Interviewer: What surface does this minibinder cover?

Designer: It lies across TusB, a sulfurtransferase complex subunit from Salinimonas, covering two helical patches and the strands at both ends of the chain. Every structure and outcome here is a computed prediction, with no laboratory measurement behind it.

Interviewer: The target sequence is: MLISISNTTLSDDRLCMLRSMQNASVVLMGDGVYLCERLNDMGVDVMVYQPDAQTRGVDTSKYRTLNAASLVNLSDNHKTWVSW

The starting binder, our first baseline, is: SPPPTEAEERAASEAQIRVYSRLASGADPDEVEREVDRVPNPLARAGAREVLRLFRAGRQDDAMESMESGRNTDVLVEALQNGPPDLRDRYLSQ

Predicted structure:
């Protein structure tokens, strides 16, 4: 499963699910890029959509990043895509 | 039957996520089943029961994949518009 996060807040149930998933990819995009430090500190391995981080001035040097091509390739590697 | 409303779809998604979260945190599956049985929305209750069934069967990845999903078309459209031309050609050929 690919989970894309564009919201700056997540419910407790969603946070629990993120910490518990085994074969999922988490991508931060839009305003969700601001969550990178918080989710990383919780042990959630995240990728950051670089165009959205760049426009928001978010430092992504510590995270894996995606461009348009790699985002599309990632989406092809998962059966489902859920947008939060 | 008419299609589900946006509120009904959101309730179904939240019920599925709730069940997954409870079971992944080590909650008693019989307690979770009683919670699911109290879900008033039939669509939400059915989706939550399927997550519970798959998770109890040791099929946690299948339980995750059973959740309602859709392609994030807005993000894909943006990627295709801002990406290289061969990316668009790949999608048009599918």
């Amino acid at each position: 499963m690919l989970i894309s996060i564009s919201n700056t807040t997540l419910s407790d149930d969603r946070l629990c699910m993120l910490r518990s998933m085994q074969n999922a990819s988490v991508v931060l995009m839009g305003d969700g890029v601001y969550l990178c430090e918080r989710l990383n500190d919780m042990g959630v391995d995240v990728m950051v959509y670089q165009p959205d981080a760049q426009t928001r001035g978010v430092d992504t040097s510590k995270y894996r990043t995606l461009n348009a091509a790699s985002l599309v390739n990632l989406s092809d590697n998962h059966k489902t895509w859920v947008s939060w | 039957s008419p299609p589900p409303t946006e509120a009904e779809e959101r309730a179904a998604s939240e019920a599925q996520i709730r069940v997954y979260s409870r079971l992944a945190s080590g909650a008693d599956p019989d307690e979770v089943e009683r919670e699911v049985d109290r879900v008033p929305n039939p669509l939400a209750r059915a989706g939550a029961r399927e997550v519970l069934r798959l998770f109890r069967a040791g099929r946690q990845d299948d339980a995750m994949e059973s959740m309602e999903s859709g392609r994030n078309t807005d993000v894909l459209v943006e990627a295709l518009q801002n990406g290289p031309p061969d990316l668009r050609d790949r999608y048009l050929s599918q």

All substitutions are in the binder. How would affinity compare with M64Q/G70V?

Designer: Predicted affinity is much higher, making this mutant the baseline. M64 packs against target M1, M21 and A24; glutamine keeps M21 and hydrogen-bonds to the target's Q22 backbone. Loop residue 70, already paired backbone to backbone with target W81, now pairs with S83 too. Valine favors an extended strand, which may help, but either substitution could be responsible.

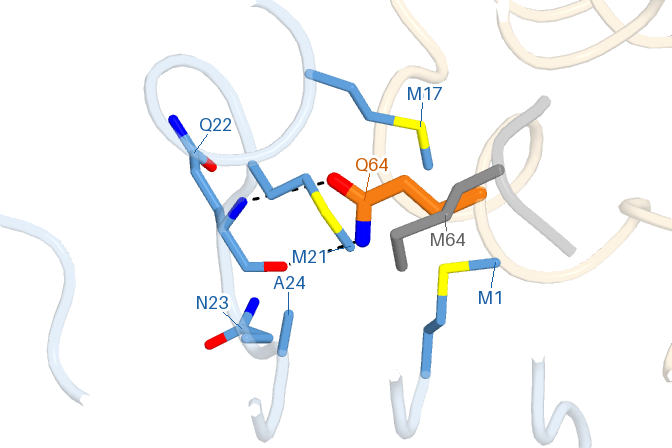
M64Q beside target M1, M21 and Q22, with the old side chain gray, the new one orange and target residues blue. The close-ups each come from a single predicted structure, whose polar contacts are dashed; the description keeps to bonds found in a majority of the models.

Interviewer: What's the likely effect of A24G/E65P/S69I?

Designer: Likely a large loss in binding, with no reliable placement on the target. E65 hydrogen-bonds to target M1 and T80, and S69 to the target's W81 backbone, while A24 only grazes the surface. Proline removes a carboxylate and may distort helix 4, though it isn't tested alone.

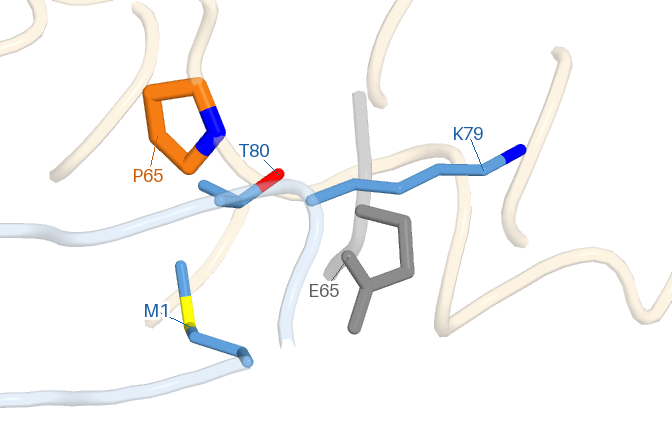
E65P near target M1, K79 and T80.

Interviewer: Would D61T/M67I hold the target more firmly?

Designer: No, less firmly, the prediction says. Threonine loses D61's hydrogen bond to target N23. M67 reaches target M1 and M17, whereas the shorter, branched isoleucine reaches only M17. Neighboring S69 also loses its bond to target W81.

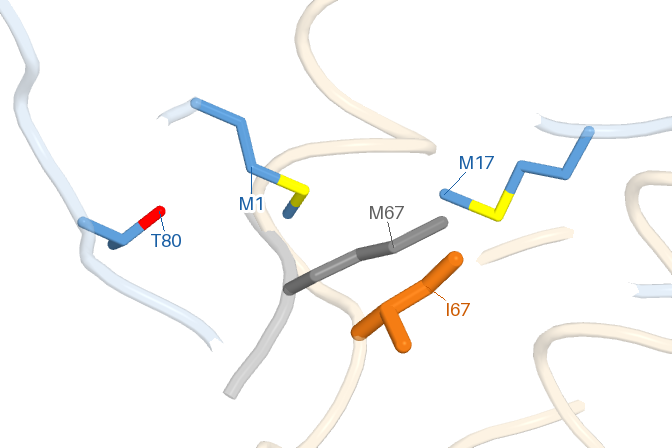
M67I with target M1, M17 and T80.

Interviewer: How does affinity compare with R10M/R71F?

Designer: It is predicted to be lower. Position 10 has no steady contact either way. Phenylalanine keeps R71's packing on target W81 and adds S83, but the binder shifts and V70 loses its backbone pairing with W81. The extra packing may not repay that disruption.

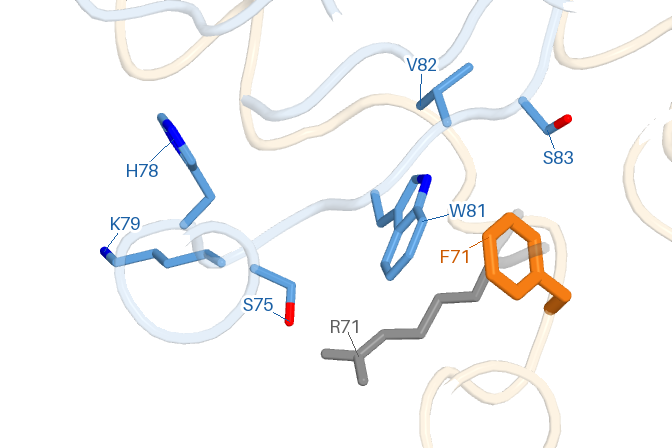
R71F with target W81, V82 and S83.

Interviewer: What should we expect from S69L/A79E/Q94Y?

Designer: A large predicted loss. Leucine trades S69's bond to target W81 for packing on M1 and V82. Position 79 leaves target A68 to hydrogen-bond with S4, S6 and S83, and tyrosine drops Q94's bond to target D76. The binder shifts, and Q64 loses its bond to target Q22. The new contacts seem to cost established ones.

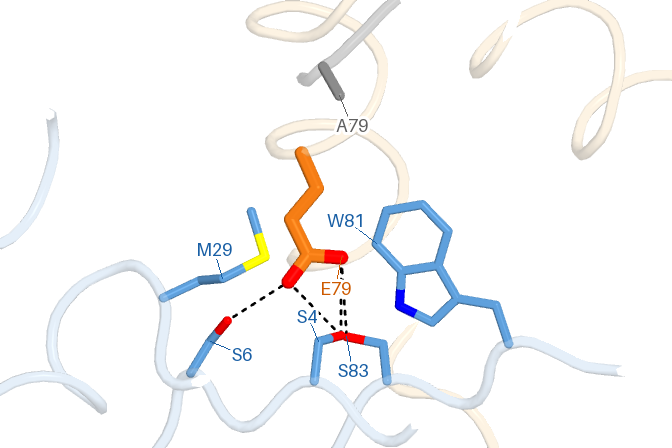
A79E among target S4, S6, M29 and S83.

Interviewer: Would Q64L/R71N tighten the grip?

Designer: No, the modelled grip is far weaker, and no dependable complex emerges. Leucine cannot make Q64's side-chain bond to target Q22, and asparagine offers less chain than R71 to lay against target W81. Either could matter.

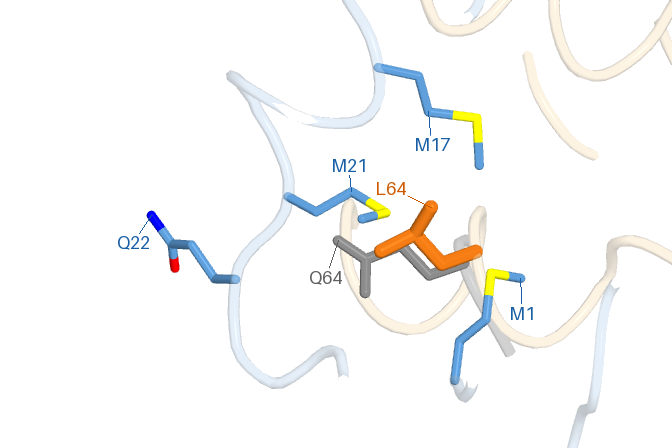
Q64L near target M1, M21 and Q22.

Interviewer: Suppose the baseline differs only by D61P/R71L/Y91L. How does it compare?

Designer: Expected affinity is much lower, and the binding position is uncertain. Proline removes D61's bond to target N23 and may strain helix 4. R71's packing on target W81 is also at stake, while Y91 has no steady contact to lose.

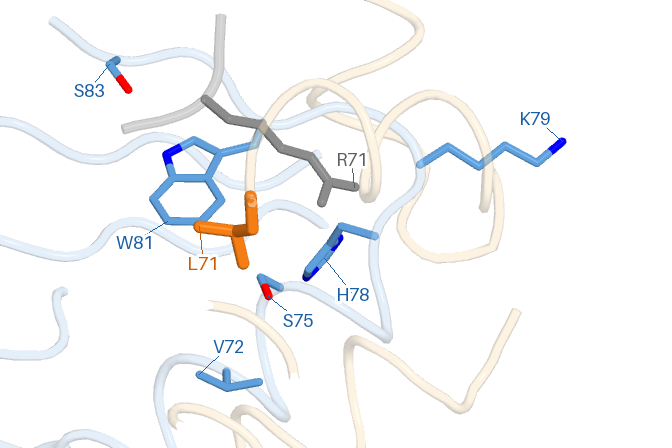
R71L near target S75, W81 and S83.

Interviewer: What is Y20S/Q64L/N72M likely to do?

Designer: Probably weaken binding greatly; the prediction finds no convincing fit. Serine is too small to replace Y20 against target M17 and M21, and leucine again removes Q64's polar tip. N72 packs on target W81 and bonds to S83 through its backbone, an arrangement methionine might disturb.

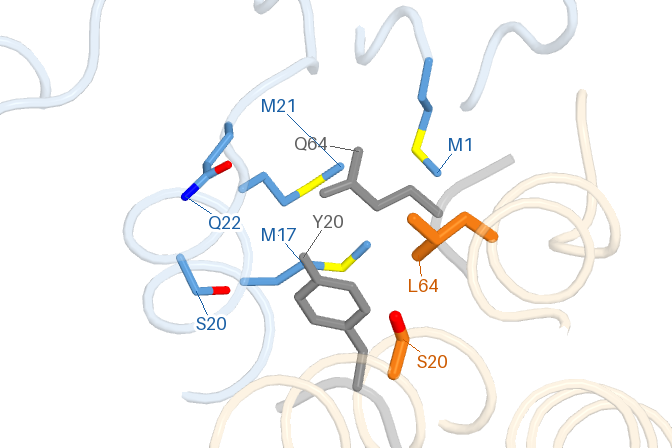
Q64L and Y20S near target M17, M21 and Q22.

Interviewer: Would S21H/L76Y hold on more firmly?

Designer: No, far less firmly by prediction, with no trustworthy docking. S21 sits against target D13 and C16, hydrogen-bonding to D13, and L76 packs on target W81. Both replacements are bulkier, so crowding is plausible.

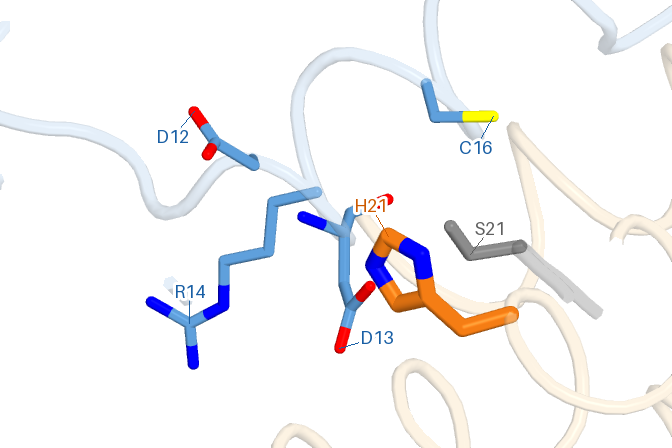
S21H beside target D13 and C16.

Interviewer: Where would S13L/R18A/E65P put affinity?

Designer: Much lower in the prediction, which cannot settle on a placement. S13 has no steady contact, but alanine erases R18's salt bridge to target D13, and proline again removes E65's side-chain hydrogen bonding. Two polar anchors go at once.

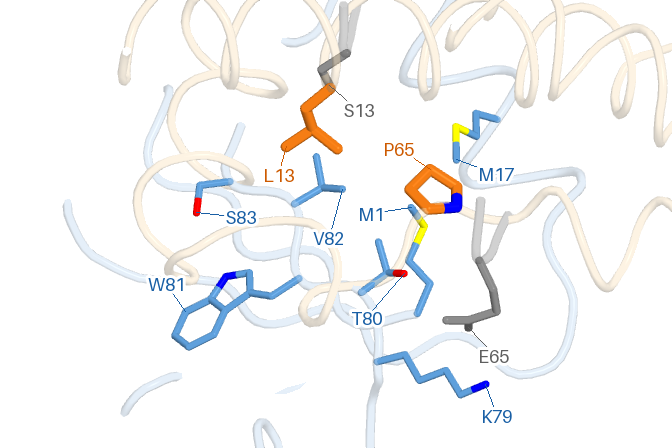
E65P and S13L near target M1, T80 and V82.

Interviewer: What's the likely effect of I17V/M67F/E68V?

Designer: Likely a gain in binding, and this becomes the baseline. V17 keeps isoleucine's contacts with target D13, R14, M17 and W84, and position 68 still only brushes target V82. Phenylalanine retains M67's contacts with target M1 and M17 and adds V82. Fuller coverage of that hydrophobic patch may explain the gain, even though Q60 and Q64 lose hydrogen bonds.

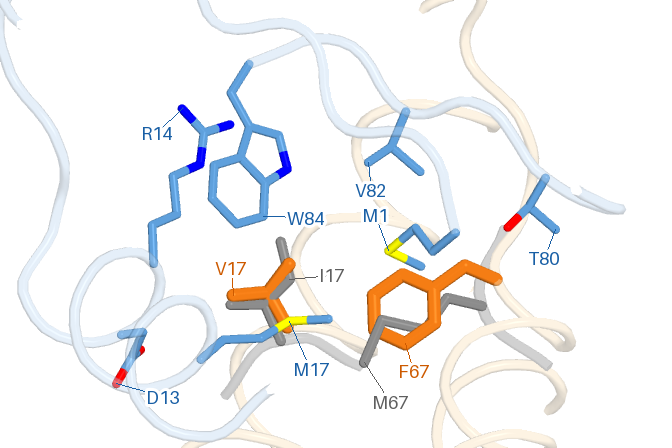
I17V and M67F with target M1, M17, V82 and W84.

Interviewer: Would Q64V/S69M/E78S strengthen the hold?

Designer: No, it is predicted to loosen. Valine packs on target M1 and M21, as Q64 now does. Methionine replaces S69's bond to target W81 with packing, and serine loses E78's bond to target Y49 and contact with A68. Those polar losses may be the cost.

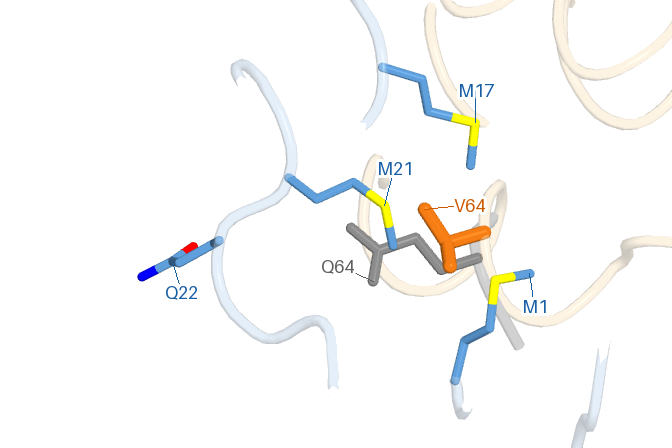
Q64V beside target M1 and M21.

Interviewer: How would Y20K/D61T/E65M compare with the baseline?

Designer: Its predicted affinity is far lower, with no credible bound arrangement. Lysine brings charge to where Y20 meets target M17, and D61's bond to target N23 is again at risk. Methionine suits helices but cannot replace E65's side-chain bonding around target M1, K79 and T80, hinting that this position needs polarity.

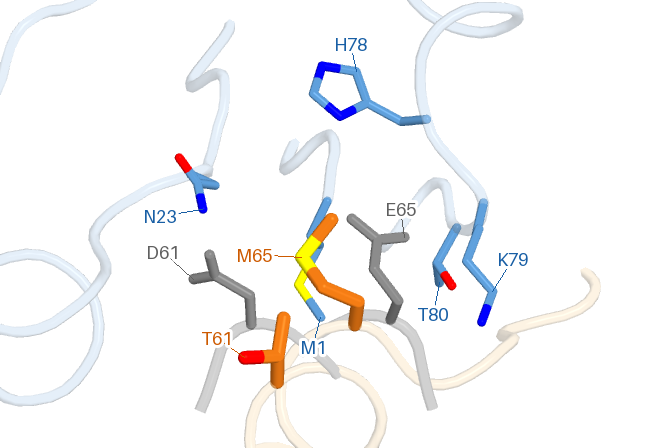
E65M and D61T near target N23, K79 and T80.

Interviewer: What do you expect of V17I/R71Q/A79L?

Designer: Likely no real change in binding, so the baseline stays. Position 17 keeps the same partners. Glutamine preserves R71's packing on target W81 and bonds to S83, while leucine extends position 79 from target A68 to L71, V72 and W81. Perhaps offsetting this, F67 loses target V82 and N72 its backbone bond to S83.

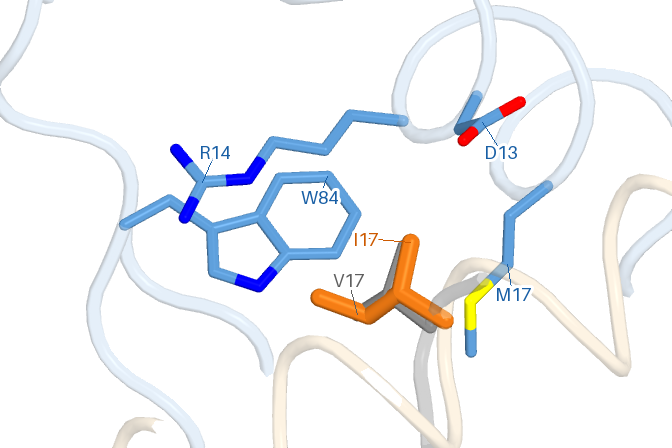
V17I with target D13, R14, M17 and W84.

Interviewer: Would S13L/V70Q/A79D bind more firmly?

Designer: No, less firmly in the modelled complex. Position 13 goes from grazing target V82 to packing on it, and position 79 exchanges target A68 for a bond to Y49. But Q70 pairs only with target W81, and both it and N72 lose backbone bonds to S83. Shorter strand pairing is a plausible cause.

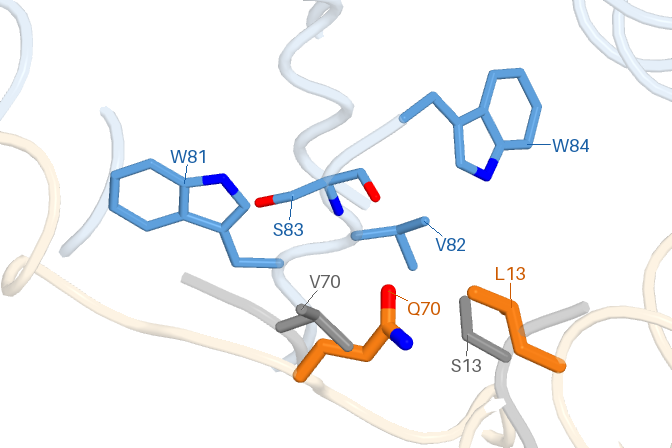
V70Q and S13L along target W81, V82 and S83.

Interviewer: Imagine the baseline with Y20M/Q64E/L87Y. What happens to affinity?

Designer: It is predicted to rise, so all three carry forward. Methionine keeps Y20's contact with target M17, and tyrosine keeps L87's contact with target V72 but loses A69. Position 64 leaves target M1, retains M21 and bonds to the Q22 and N23 backbone, while Q60 regains its bond to target S20. Carboxylates readily accept bonds from backbone amides, so E64 is a plausible, unproven source of the gain.

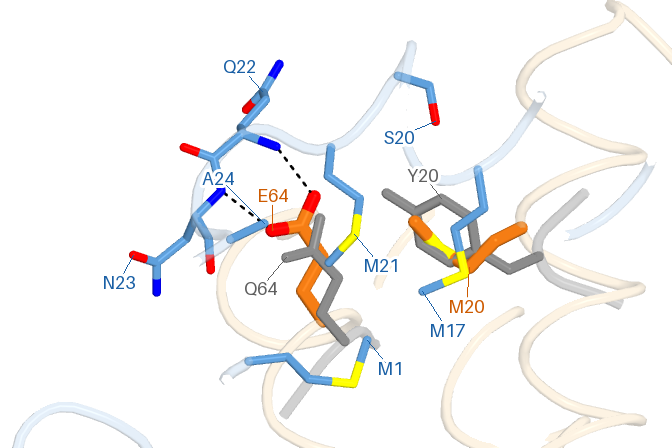
Q64E and Y20M with target M17, M21, Q22 and N23.

Interviewer: What's the likely effect of V17A/A24V/F67Y?

Designer: Likely a large loss in binding, with the complex poorly defined. Alanine shrinks V17's surface against target D13, R14 and M17, and valine adds bulk where A24 skims target C16 and S20. Tyrosine adds a hydroxyl where F67 packs among target M1, M17, T80 and V82, perhaps without a partner for it.

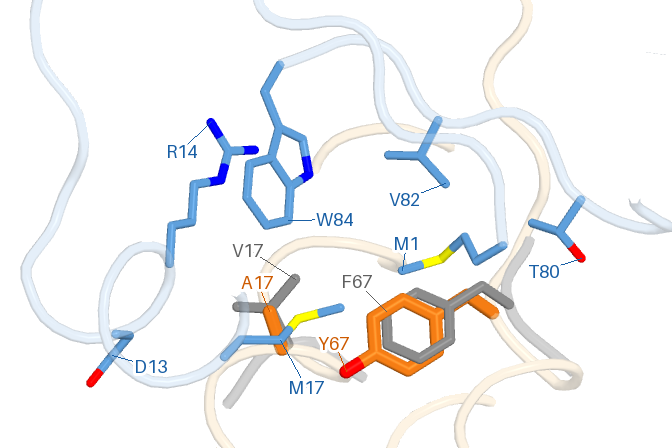
F67Y and V17A near target M1, M17 and V82.

Interviewer: Which design comes out best overall?

Designer: The baseline carrying I17V/Y20M/M64E/M67F/E68V/G70V/L87Y relative to the start. It is predicted to bind far better than the starting design, with a confidently modelled interface.

Its sequence is: SPPPTEAEERAASEAQVRVMSRLASGADPDEVEREVDRVPNPLARAGAREVLRLFRAGRQDDAEESFVSVRNTDVLVEALQNGPPDYRDRYLSQ

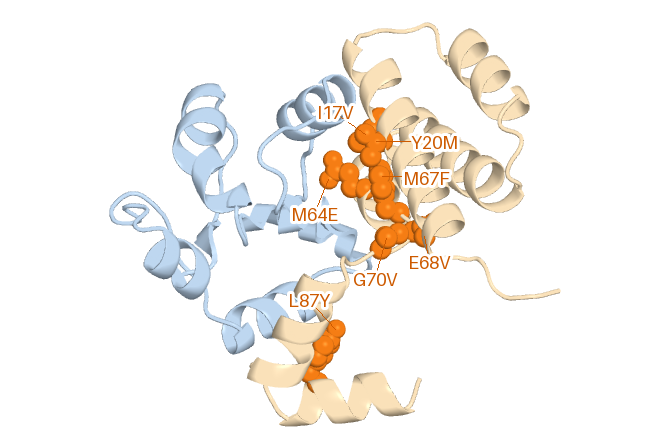
The whole final complex, with the target pale blue, the binder pale orange and side chains differing from the start as orange spheres.

Interviewer: So what does this target want from a binder?

Designer: Every mutant combines substitutions, so individual preferences are inferences. The predictions favor a hydrophobic center: phenylalanine at binder position 67 over target M1, M17 and V82, with valine or isoleucine at 17 and methionine or tyrosine at 20. Beside it, they favor a loop paired along target W81 to S83, with serine at 69, valine at 70 and a long polar side chain at 71.

Around that, the favored designs keep polar anchors: glutamate or glutamine at 64 and glutamate at 65 for the target's exposed backbone, aspartate at 61 beside target N23, and E14 and R18 opposite target R14 and D13. A small serine at 21 and glutamate at 78 complete the rim.

The predictions argue against proline in helix 4, bulky hydrophobic residues at 69, stripping polarity from 64 or 65, and extra packing gained at the expense of backbone pairing.